The target is a BRCT domain-containing protein.

Target sequence: MATEKFVVYMNAHKEVNAFHITNIVENDVYLIGYCHAYARVLTLRHDRIIQEFDNIEDAKQYALNVPDDKFHLYDSLINSQKRELKKNPPCLSVTFCFSGFKAAAKEEMTQLAIDHNLRVVSDVSSKTDFLVICEKSKTVGPSKLAKAEKHGVKIIYEDAFFYMLETGEILQ

Starting minibinder: SEERRRRTREALERGERLLRKAEEEKDKRMKEIIAYFAMPLMMAQIALMDDPKDRARAARIIKRLEELIEELARQ

Structure prediction before any mutation:
């Protein structure tokens, strides 16, 4: 097991960077490690790693001068992955619907969920895991509440949602 | 540092609690949800751990969660 790696990686925004990561943990899909330069853990897809190197300087030089054919290959790969994700969302992903929040709060919560690889939907169905409602609800959608009751969807407040993302624990 | 050791203890205790909750949960979908949240949290935490004993403890939790997910997929 490697304790460190030097990789050139293309992110979802098509930016190519060189990373030095340590304390590596991986599975079939992800390479995860600590990056001192950014003072944080990075989660990298194996299939977006363009090349590995023996040192950070070679990786940096390669990232600055990525061959055009390599750039196009990984650009095309990432576009294909984005199309597939839209057509076939991960079946194990946890799905949330929000109701009764002001637009700014809903946007913030939606972005937070997306950052955690969660799925957000605009309306409740039998495939929705949680309906998150605003505790001070003035405009909670009665249609969404009715659908949640009909489909047995778990209803939680925003505090439980944030707690779950922070800790992995489900309050209810 | 002391803060870092405290964070490590908390992460391991939480990971063990989440694994126990997943194993004890009777509803298949809730088991999947618990494991889904627990796995990435533990993998991110093990990357922050330097002590080999702590990393081994975290790795055992991750292995058990992987086994649980595999069992659920076979149902």
């Amino acid at each position: 097991m490697a304790t460190e790696k030097f990789v050139v990686y293309m992110n979802a925004h098509k930016e190519v960077n060189a990373f030095h990561i340590t304390n590596i943990v991986e599975n079939d899909v992800y390479l995860i490690g600590y990056c001192h330069a950014y003072a944080r853990v990075l989660t990298l897809r194996h299939d977006r790693i363009i090349q590995e190197f023996d040192n950070i300087e070679d990786a940096k030089q390669y990232a600055l001068n990525v061959p055009d054919d390599k750039f196009h290959l990984y650009d095309s790969l990432i576009n294909s992955q984005k199309r597939e994700l839209k057509k076939n969302p991960p079946c194990l992903s946890v799905t949330f619907c929000f109701s009764g929040f002001k637009a700014a709060a809903k946007e913030e919560m939606t972005q937070l969920a997306i950052d955690h690889n969660l799925r957000v939907v605009s309306d409740v169905s039998s495939k929705t895991d949680f309906l998150v409602i605003c505790e001070k609800s003035k405009t909670v959608g009665p249609s969404k509440l009715a659908k949640a009751e009909k489909h047995g969807v778990k209803i939680i407040y925003e505090d439980a949602f944030f707690y779950m993302l922070e800790t992995g624990e489900i309050l209810q | 540092s002391e803060e870092r050791r405290r964070r490590t203890r908390e992460a391991l205790e939480r990971g063990e609690r989440l694994l126990r909750k997943a194993e004890e949960e009777k509803d298949k979908r809730m088991k999947e949800i618990i494991a889904y949240f627990a796995m990435p949290l533990m993998m991110a935490q093990i990357a922050l751990m330097d002590d080999p004993k702590d990393r081994a403890r975290a790795a055992r939790i991750i292995k058990r969660l992987e086994e649980l997910i595999e069992e659920l997929a076979r149902q």

All structures and binding changes here are computed predictions, not measurements.

The first candidate changes the binder's tyrosine 36 to arginine and methionine 43 to leucine, and the prediction is that affinity will decrease. Both positions are on helix 2. In the starting design, our reference until something beats it, Tyr36 lies against the target's Leu92, Ser93 and Val94 and hydrogen bonds to the backbone of its Asn117, while Met43 touches target Val25, Glu26, Asn27 and Ile32. The mutant cannot be placed reliably, so its contacts are unknown. A flexible, charged side chain may be a poor substitute for the ring, but either mutation could be responsible.

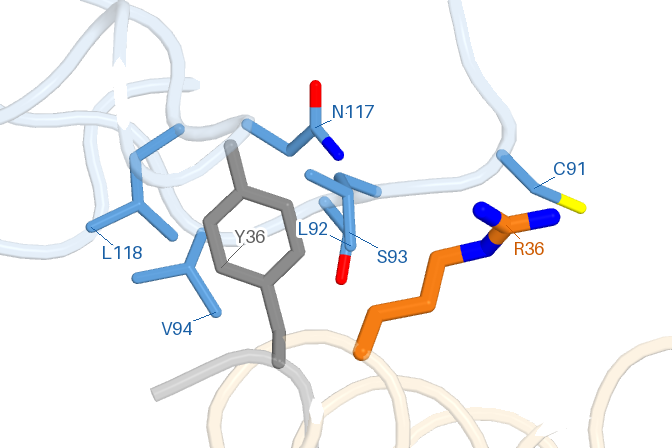
Tyrosine 36 to arginine near target Leu92, Ser93, Val94 and Asn117, with the old side chain in gray, the new one in orange and target residues in blue. Dashes in these pictures mark polar contacts in a single prediction; a bond that most other predictions lack is treated as absent in the text.

Mutating leucine 18 to isoleucine along with phenylalanine 37 to valine seems to diminish predicted affinity. In the reference, Leu18 on helix 1 rests on the target's Gly168 and Glu169, and Phe37 on helix 2 reaches a hydrophobic patch formed by target Val94, Phe96, Leu118, Met164 and Leu165. No dependable binding geometry emerges for the mutant. Both replacements branch at the beta carbon, which helices tend to dislike, and valine may be too short for that patch.

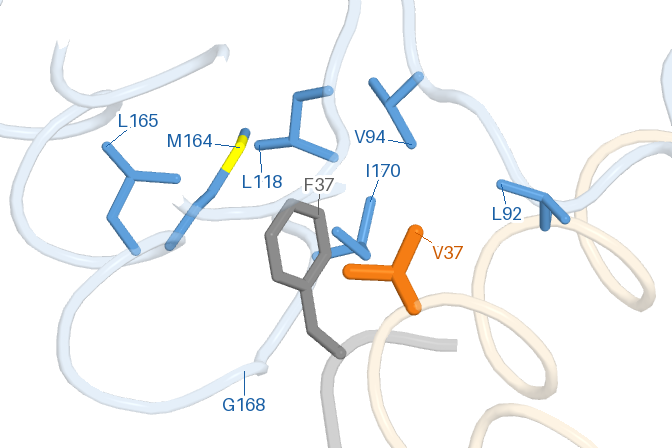
Phenylalanine 37 to valine, with target Val94, Leu118, Met164 and Leu165.

Modelled binding after isoleucine 33 to tyrosine is worse than that of the reference. The binder's Ile33, on helix 2, fits against target Val94, Asp129 and Phe130. Where the tyrosine would settle is uncertain, but a reasonable inference is that this spot suits a compact hydrocarbon better than a long ring with a polar tip.

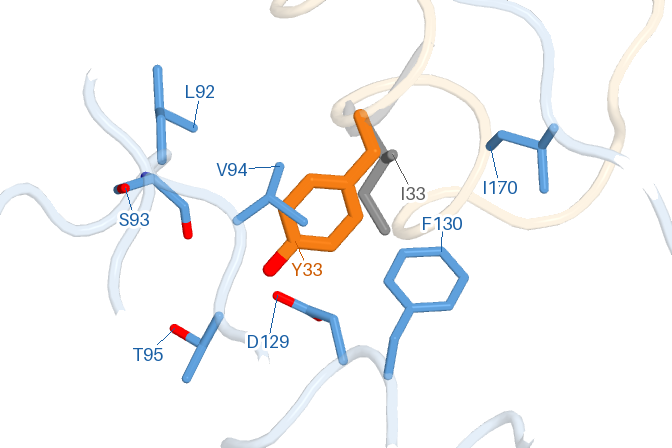
Isoleucine 33 to tyrosine, overlaid on the reference pose beside target Val94, Asp129 and Phe130.

With lysine 21 to alanine and isoleucine 33 to arginine, affinity for the target is expected to drop. Alanine cannot make the salt bridge that Lys21, on helix 1, forms with target Glu169. Arginine could in principle pair with target Asp129, but it also brings a charge to the target's nonpolar Val94 and Phe130. The modelled complex is too uncertain to check this, and the two mutations cannot be judged separately.

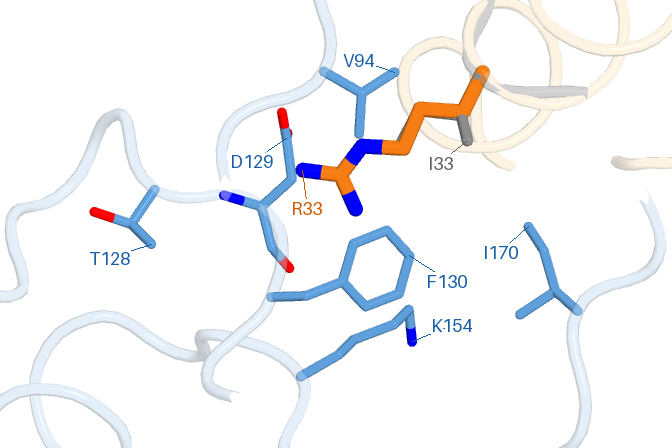
Isoleucine 33 to arginine, superimposed on the reference pose near target Val94, Asp129 and Phe130.

Tyrosine 36 to valine plus alanine 47 to leucine seems to leave computed affinity about intact. Val36 still touches the target's Leu92 and Val94 but gives up the hydrogen bond to its Asn117. Leu47, at the end of helix 2, spreads over target Asn23, Ile24, Val25 and Gly33, without the backbone hydrogen bond that alanine makes to Asn23. Elsewhere, binder Arg14 gains a salt bridge to target Glu169, while binder Leu48 and Asp50 lose contacts. Gains may be offsetting losses, or valine may preserve enough nonpolar contact at position 36. The reference stays as it is.

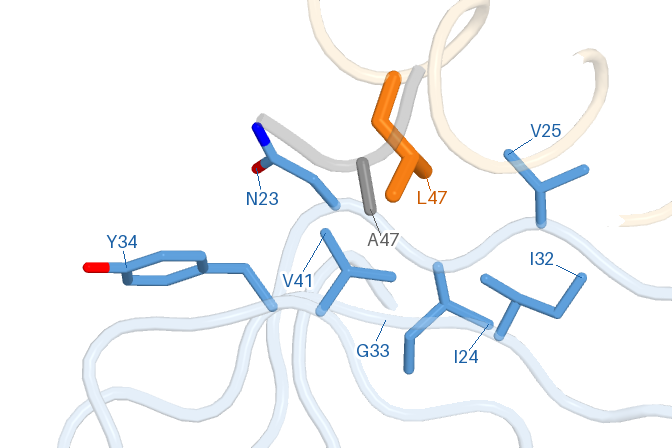
Alanine 47 to leucine among target Asn23, Ile24, Val25 and Gly33.

After arginine 17 to methionine, arginine 29 to lysine, methionine 30 to isoleucine and methionine 49 to lysine, predicted binding is weaker than the reference's. Originally, binder Arg17 forms a salt bridge with target Glu169, and binder Arg29 pairs with target Asp129 while hydrogen bonding to the backbone of target Ser93. The binder's Met30 leans on target Lys154 and Ile170, and its loop residue Met49 only grazes target Asn23. Lost charge at 17 and a less versatile hydrogen bond donor at 29 are plausible costs, but with four mutations and no trustworthy structure, the cause stays open.

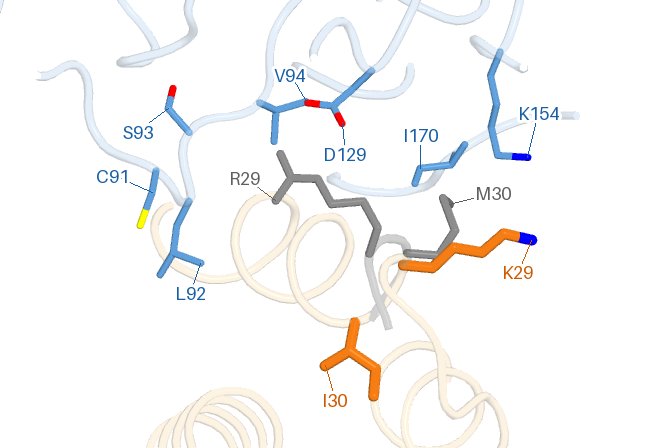
Arginine 29 to lysine and methionine 30 to isoleucine, overlaid on the reference pose with target Ser93, Asp129, Lys154 and Ile170.

If the only mutation is tyrosine 36 to glutamine, affinity is predicted to decrease. Glutamine can form hydrogen bonds, but it offers little nonpolar surface to the target's Leu92 and Val94, where the ring sits. Its own contacts cannot be assigned with confidence. Since the valine candidate holds level and the arginine one falls, hydrophobic contact looks important here, though both of those carry a second mutation.

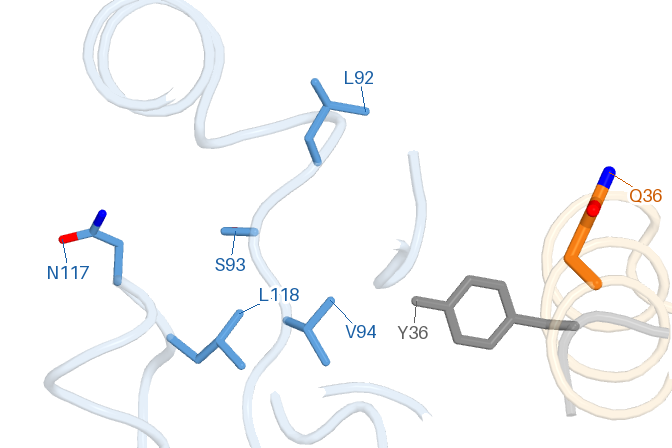
Tyrosine 36 to glutamine beside target Leu92, Ser93, Val94 and Asn117.

Leucine 41 to tyrosine appears to enhance modelled affinity. Leu41, on helix 2, touches target Thr167, and the tyrosine extends that contact to target Gly168. Glycine leaves its backbone exposed, which may give a flat ring a good surface to lie on. Binder Arg14 also gains a salt bridge to target Glu169 and binder Ile33 reaches target Ile170, although binder Met43 loses its packing against target Val25, Glu26 and Asn27. This candidate becomes the reference.

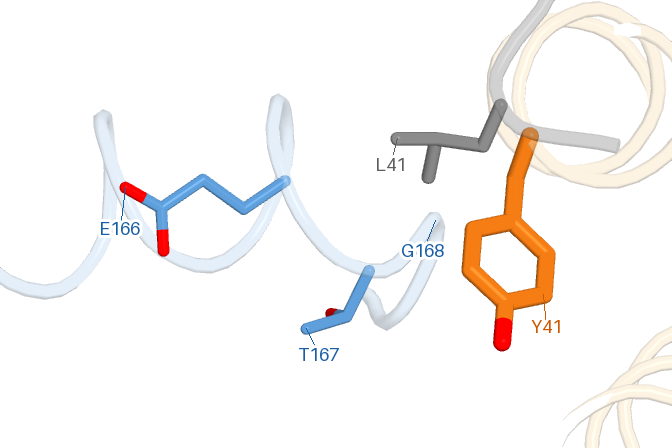
Leucine 41 to tyrosine next to target Glu166, Thr167 and Gly168.

Computed binding after phenylalanine 37 to leucine is better than that of the new reference. Leucine keeps the contacts with target Val94, Leu118, Gly168 and Ile170 and lets go of Phe96, Met164 and Leu165. Nearby, binder Arg29 gains a hydrogen bond to the backbone of target Leu92 and binder Pro40 meets target His116, while some other packing along helix 2 is lost. Perhaps leucine lets the helix seat more comfortably than phenylalanine does, while retaining reach that valine lacks. Leu37 is carried forward with Tyr41.

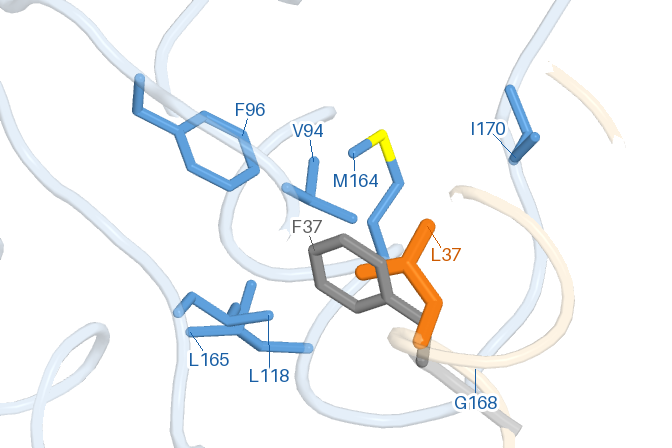
Phenylalanine 37 to leucine, with target Val94, Phe96, Leu118, Gly168 and Ile170.

With alanine 35 to leucine, proline 40 to methionine, alanine 44 to arginine and leucine 48 to proline together, affinity is expected to increase. Position 35 makes no lasting target contact either way. Met40 touches target Tyr30 and Asn117 where proline touches His116, and Arg44 lies against target Val41, which alanine hardly reaches. In the binder's loop, Pro48 only skims target Asn23 and Val41, giving up leucine's packing on target Tyr34 and Val41. Proline disrupts a helix's backbone hydrogen bonding and is easier to accommodate in a loop, so removing it from helix 2 may help, as may the longer side chains at 40 and 44. No single mutation can take the credit, and all four enter the reference.

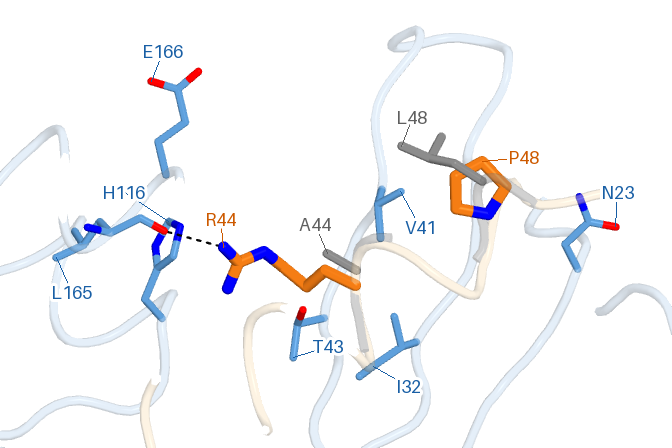
Alanine 44 to arginine and leucine 48 to proline, with target Asn23, Val41, Thr43 and His116.

Arginine 55 to alanine seems to reduce predicted affinity. Arg55, on helix 3, merely brushes the target's Ile24 and Val25, and alanine has no consistent contact, so the direct loss explains little. However, the binder shifts on the target. Its Tyr36 gains a hydrogen bond to target Ser93 but comes off Leu92, and its Arg29 loses a hydrogen bond to the backbone of target Cys91. Arg55 may help position the binder indirectly, and it stays.

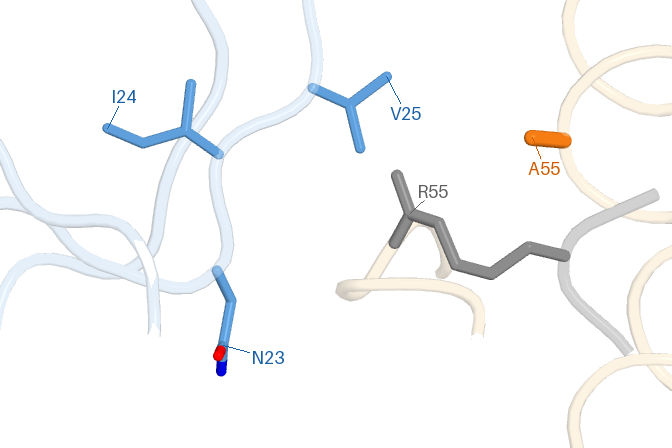
Arginine 55 to alanine near target Asn23, Ile24 and Val25.

After arginine 14 to tyrosine and isoleucine 34 to leucine, modelled binding is far worse than that of the reference. Tyr14, on helix 1, still touches target Thr167 and Glu169 and hydrogen bonds to both, but it cannot replace arginine's salt bridge to Glu169. Leu34, on helix 2, makes fuller contact with target Ile170 than isoleucine does. Meanwhile, binder Tyr41 loses its packing against target Glu166 and Thr167. The missing charge pair and the disturbance at Tyr41 may outweigh the new contacts, though neither mutation is tested alone. Both are dropped.

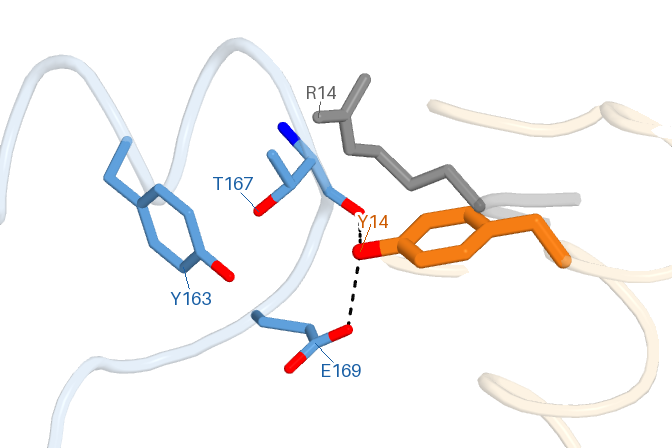
Arginine 14 to tyrosine, with target Tyr163, Thr167 and Glu169.

On changing leucine 35 to alanine, its starting identity, predicted affinity stays about where it is. Neither side chain at this helix 2 position engages the target consistently, which suggests that Leu35 contributes little to the gain from the four mutations it arrives among. The reference keeps leucine.

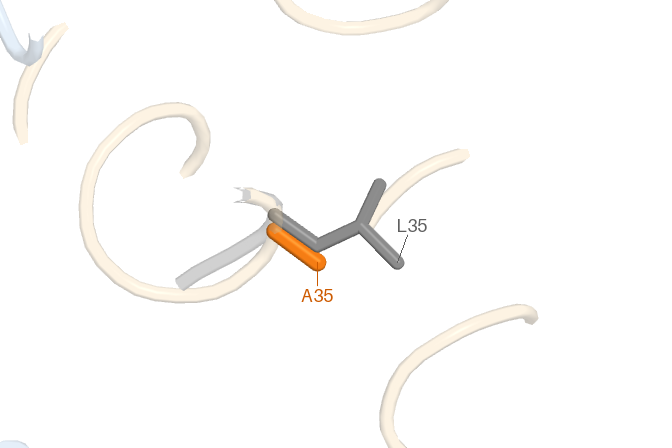
Leucine 35 to alanine, with no target residue close enough to draw.

Leucine 35 to alanine combined with methionine 39 to arginine seems to enhance computed affinity. Because the alanine is neutral alone, Arg39 is the likely cause, yet it only just reaches target Asn27, from a helix 2 position where methionine has no stable contact. The effect may be indirect: neighbouring Met40 now settles against target His116, Leu118 and Leu165, while binder Met43 leaves target Asn27. Both mutations are kept.

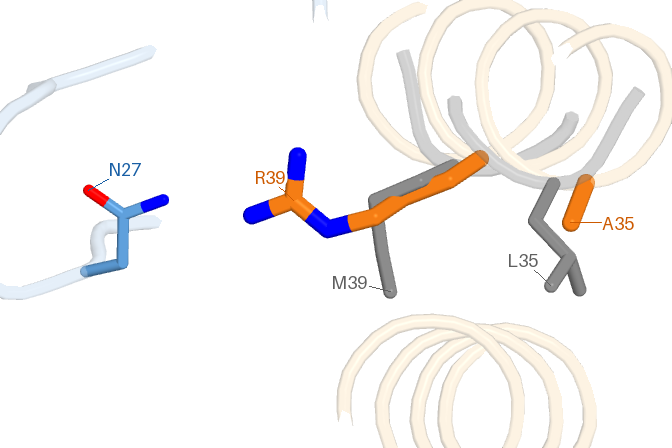
Methionine 39 to arginine and leucine 35 to alanine, with target Asn27.

Predicted binding after leucine 18 to alanine is worse than that of this reference. Leu18 covers the target's Gly168 and Glu169, and alanine is apparently too short to do so. Binder Lys21 also loses its salt bridge to target Glu169, and binder Arg44 loses its packing and backbone hydrogen bond with target Val41. New contacts from binder Tyr41 to target Gly168 and from binder Glu66 to target Asn27 do not seem to compensate, so Leu18 is retained.

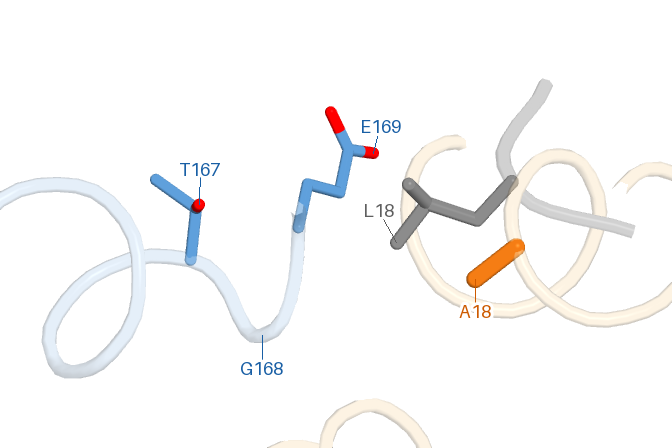
Leucine 18 to alanine beside target Thr167, Gly168 and Glu169.

The best design overall is the candidate that introduces Arg39. It differs from the start by Leu37, Arg39, Met40, Tyr41, Arg44 and Pro48, and it is predicted to bind far better, with a confidently modelled interface.

Final sequence: SEERRRRTREALERGERLLRKAEEEKDKRMKEIIAYLARMYMMRQIAPMDDPKDRARAARIIKRLEELIEELARQ

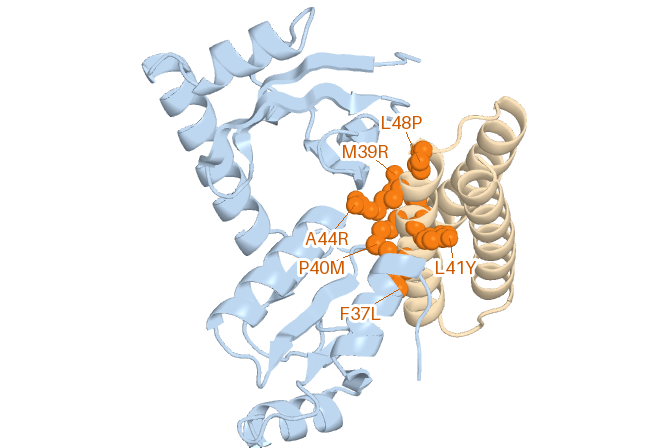
The final complex, with the target in pale blue, the binder in pale orange and side chains that differ from the start as orange spheres.

For this target, the predictions favor a binder whose helix 2 presents a well-fitted hydrophobic face. That means compact Ile33 against target Val94 and Phe130, nonpolar surface such as that of Tyr36 over target Leu92 and Val94, and medium-sized Leu37 against target Val94, Met164 and Ile170. Further along, flexible Met40 reaches target His116, Leu118 and Leu165, and aromatic Tyr41 lies on target Glu166 and Thr167.

Around that face, they favor long, positively charged side chains. The binder's Arg14, Arg17 and Lys21 all pair with target Glu169, with binder Leu18 packed alongside. Binder Arg29 pairs with target Asp129, and binder Arg44 hydrogen bonds to the target's Thr43, His116 and Val41 backbone. Arginine is also preferred at binder positions 39 and 55 despite little direct contact, while position 35 accepts alanine or leucine.

The clearest things to avoid in the binder are tyrosine at 33, glutamine at 36 and alanine at 18 or 55. With less certainty, because the mutations come in groups, the predictions also argue against arginine at 33 or 36, valine at 37, proline at 40, and removing the positive charges that face target Glu169.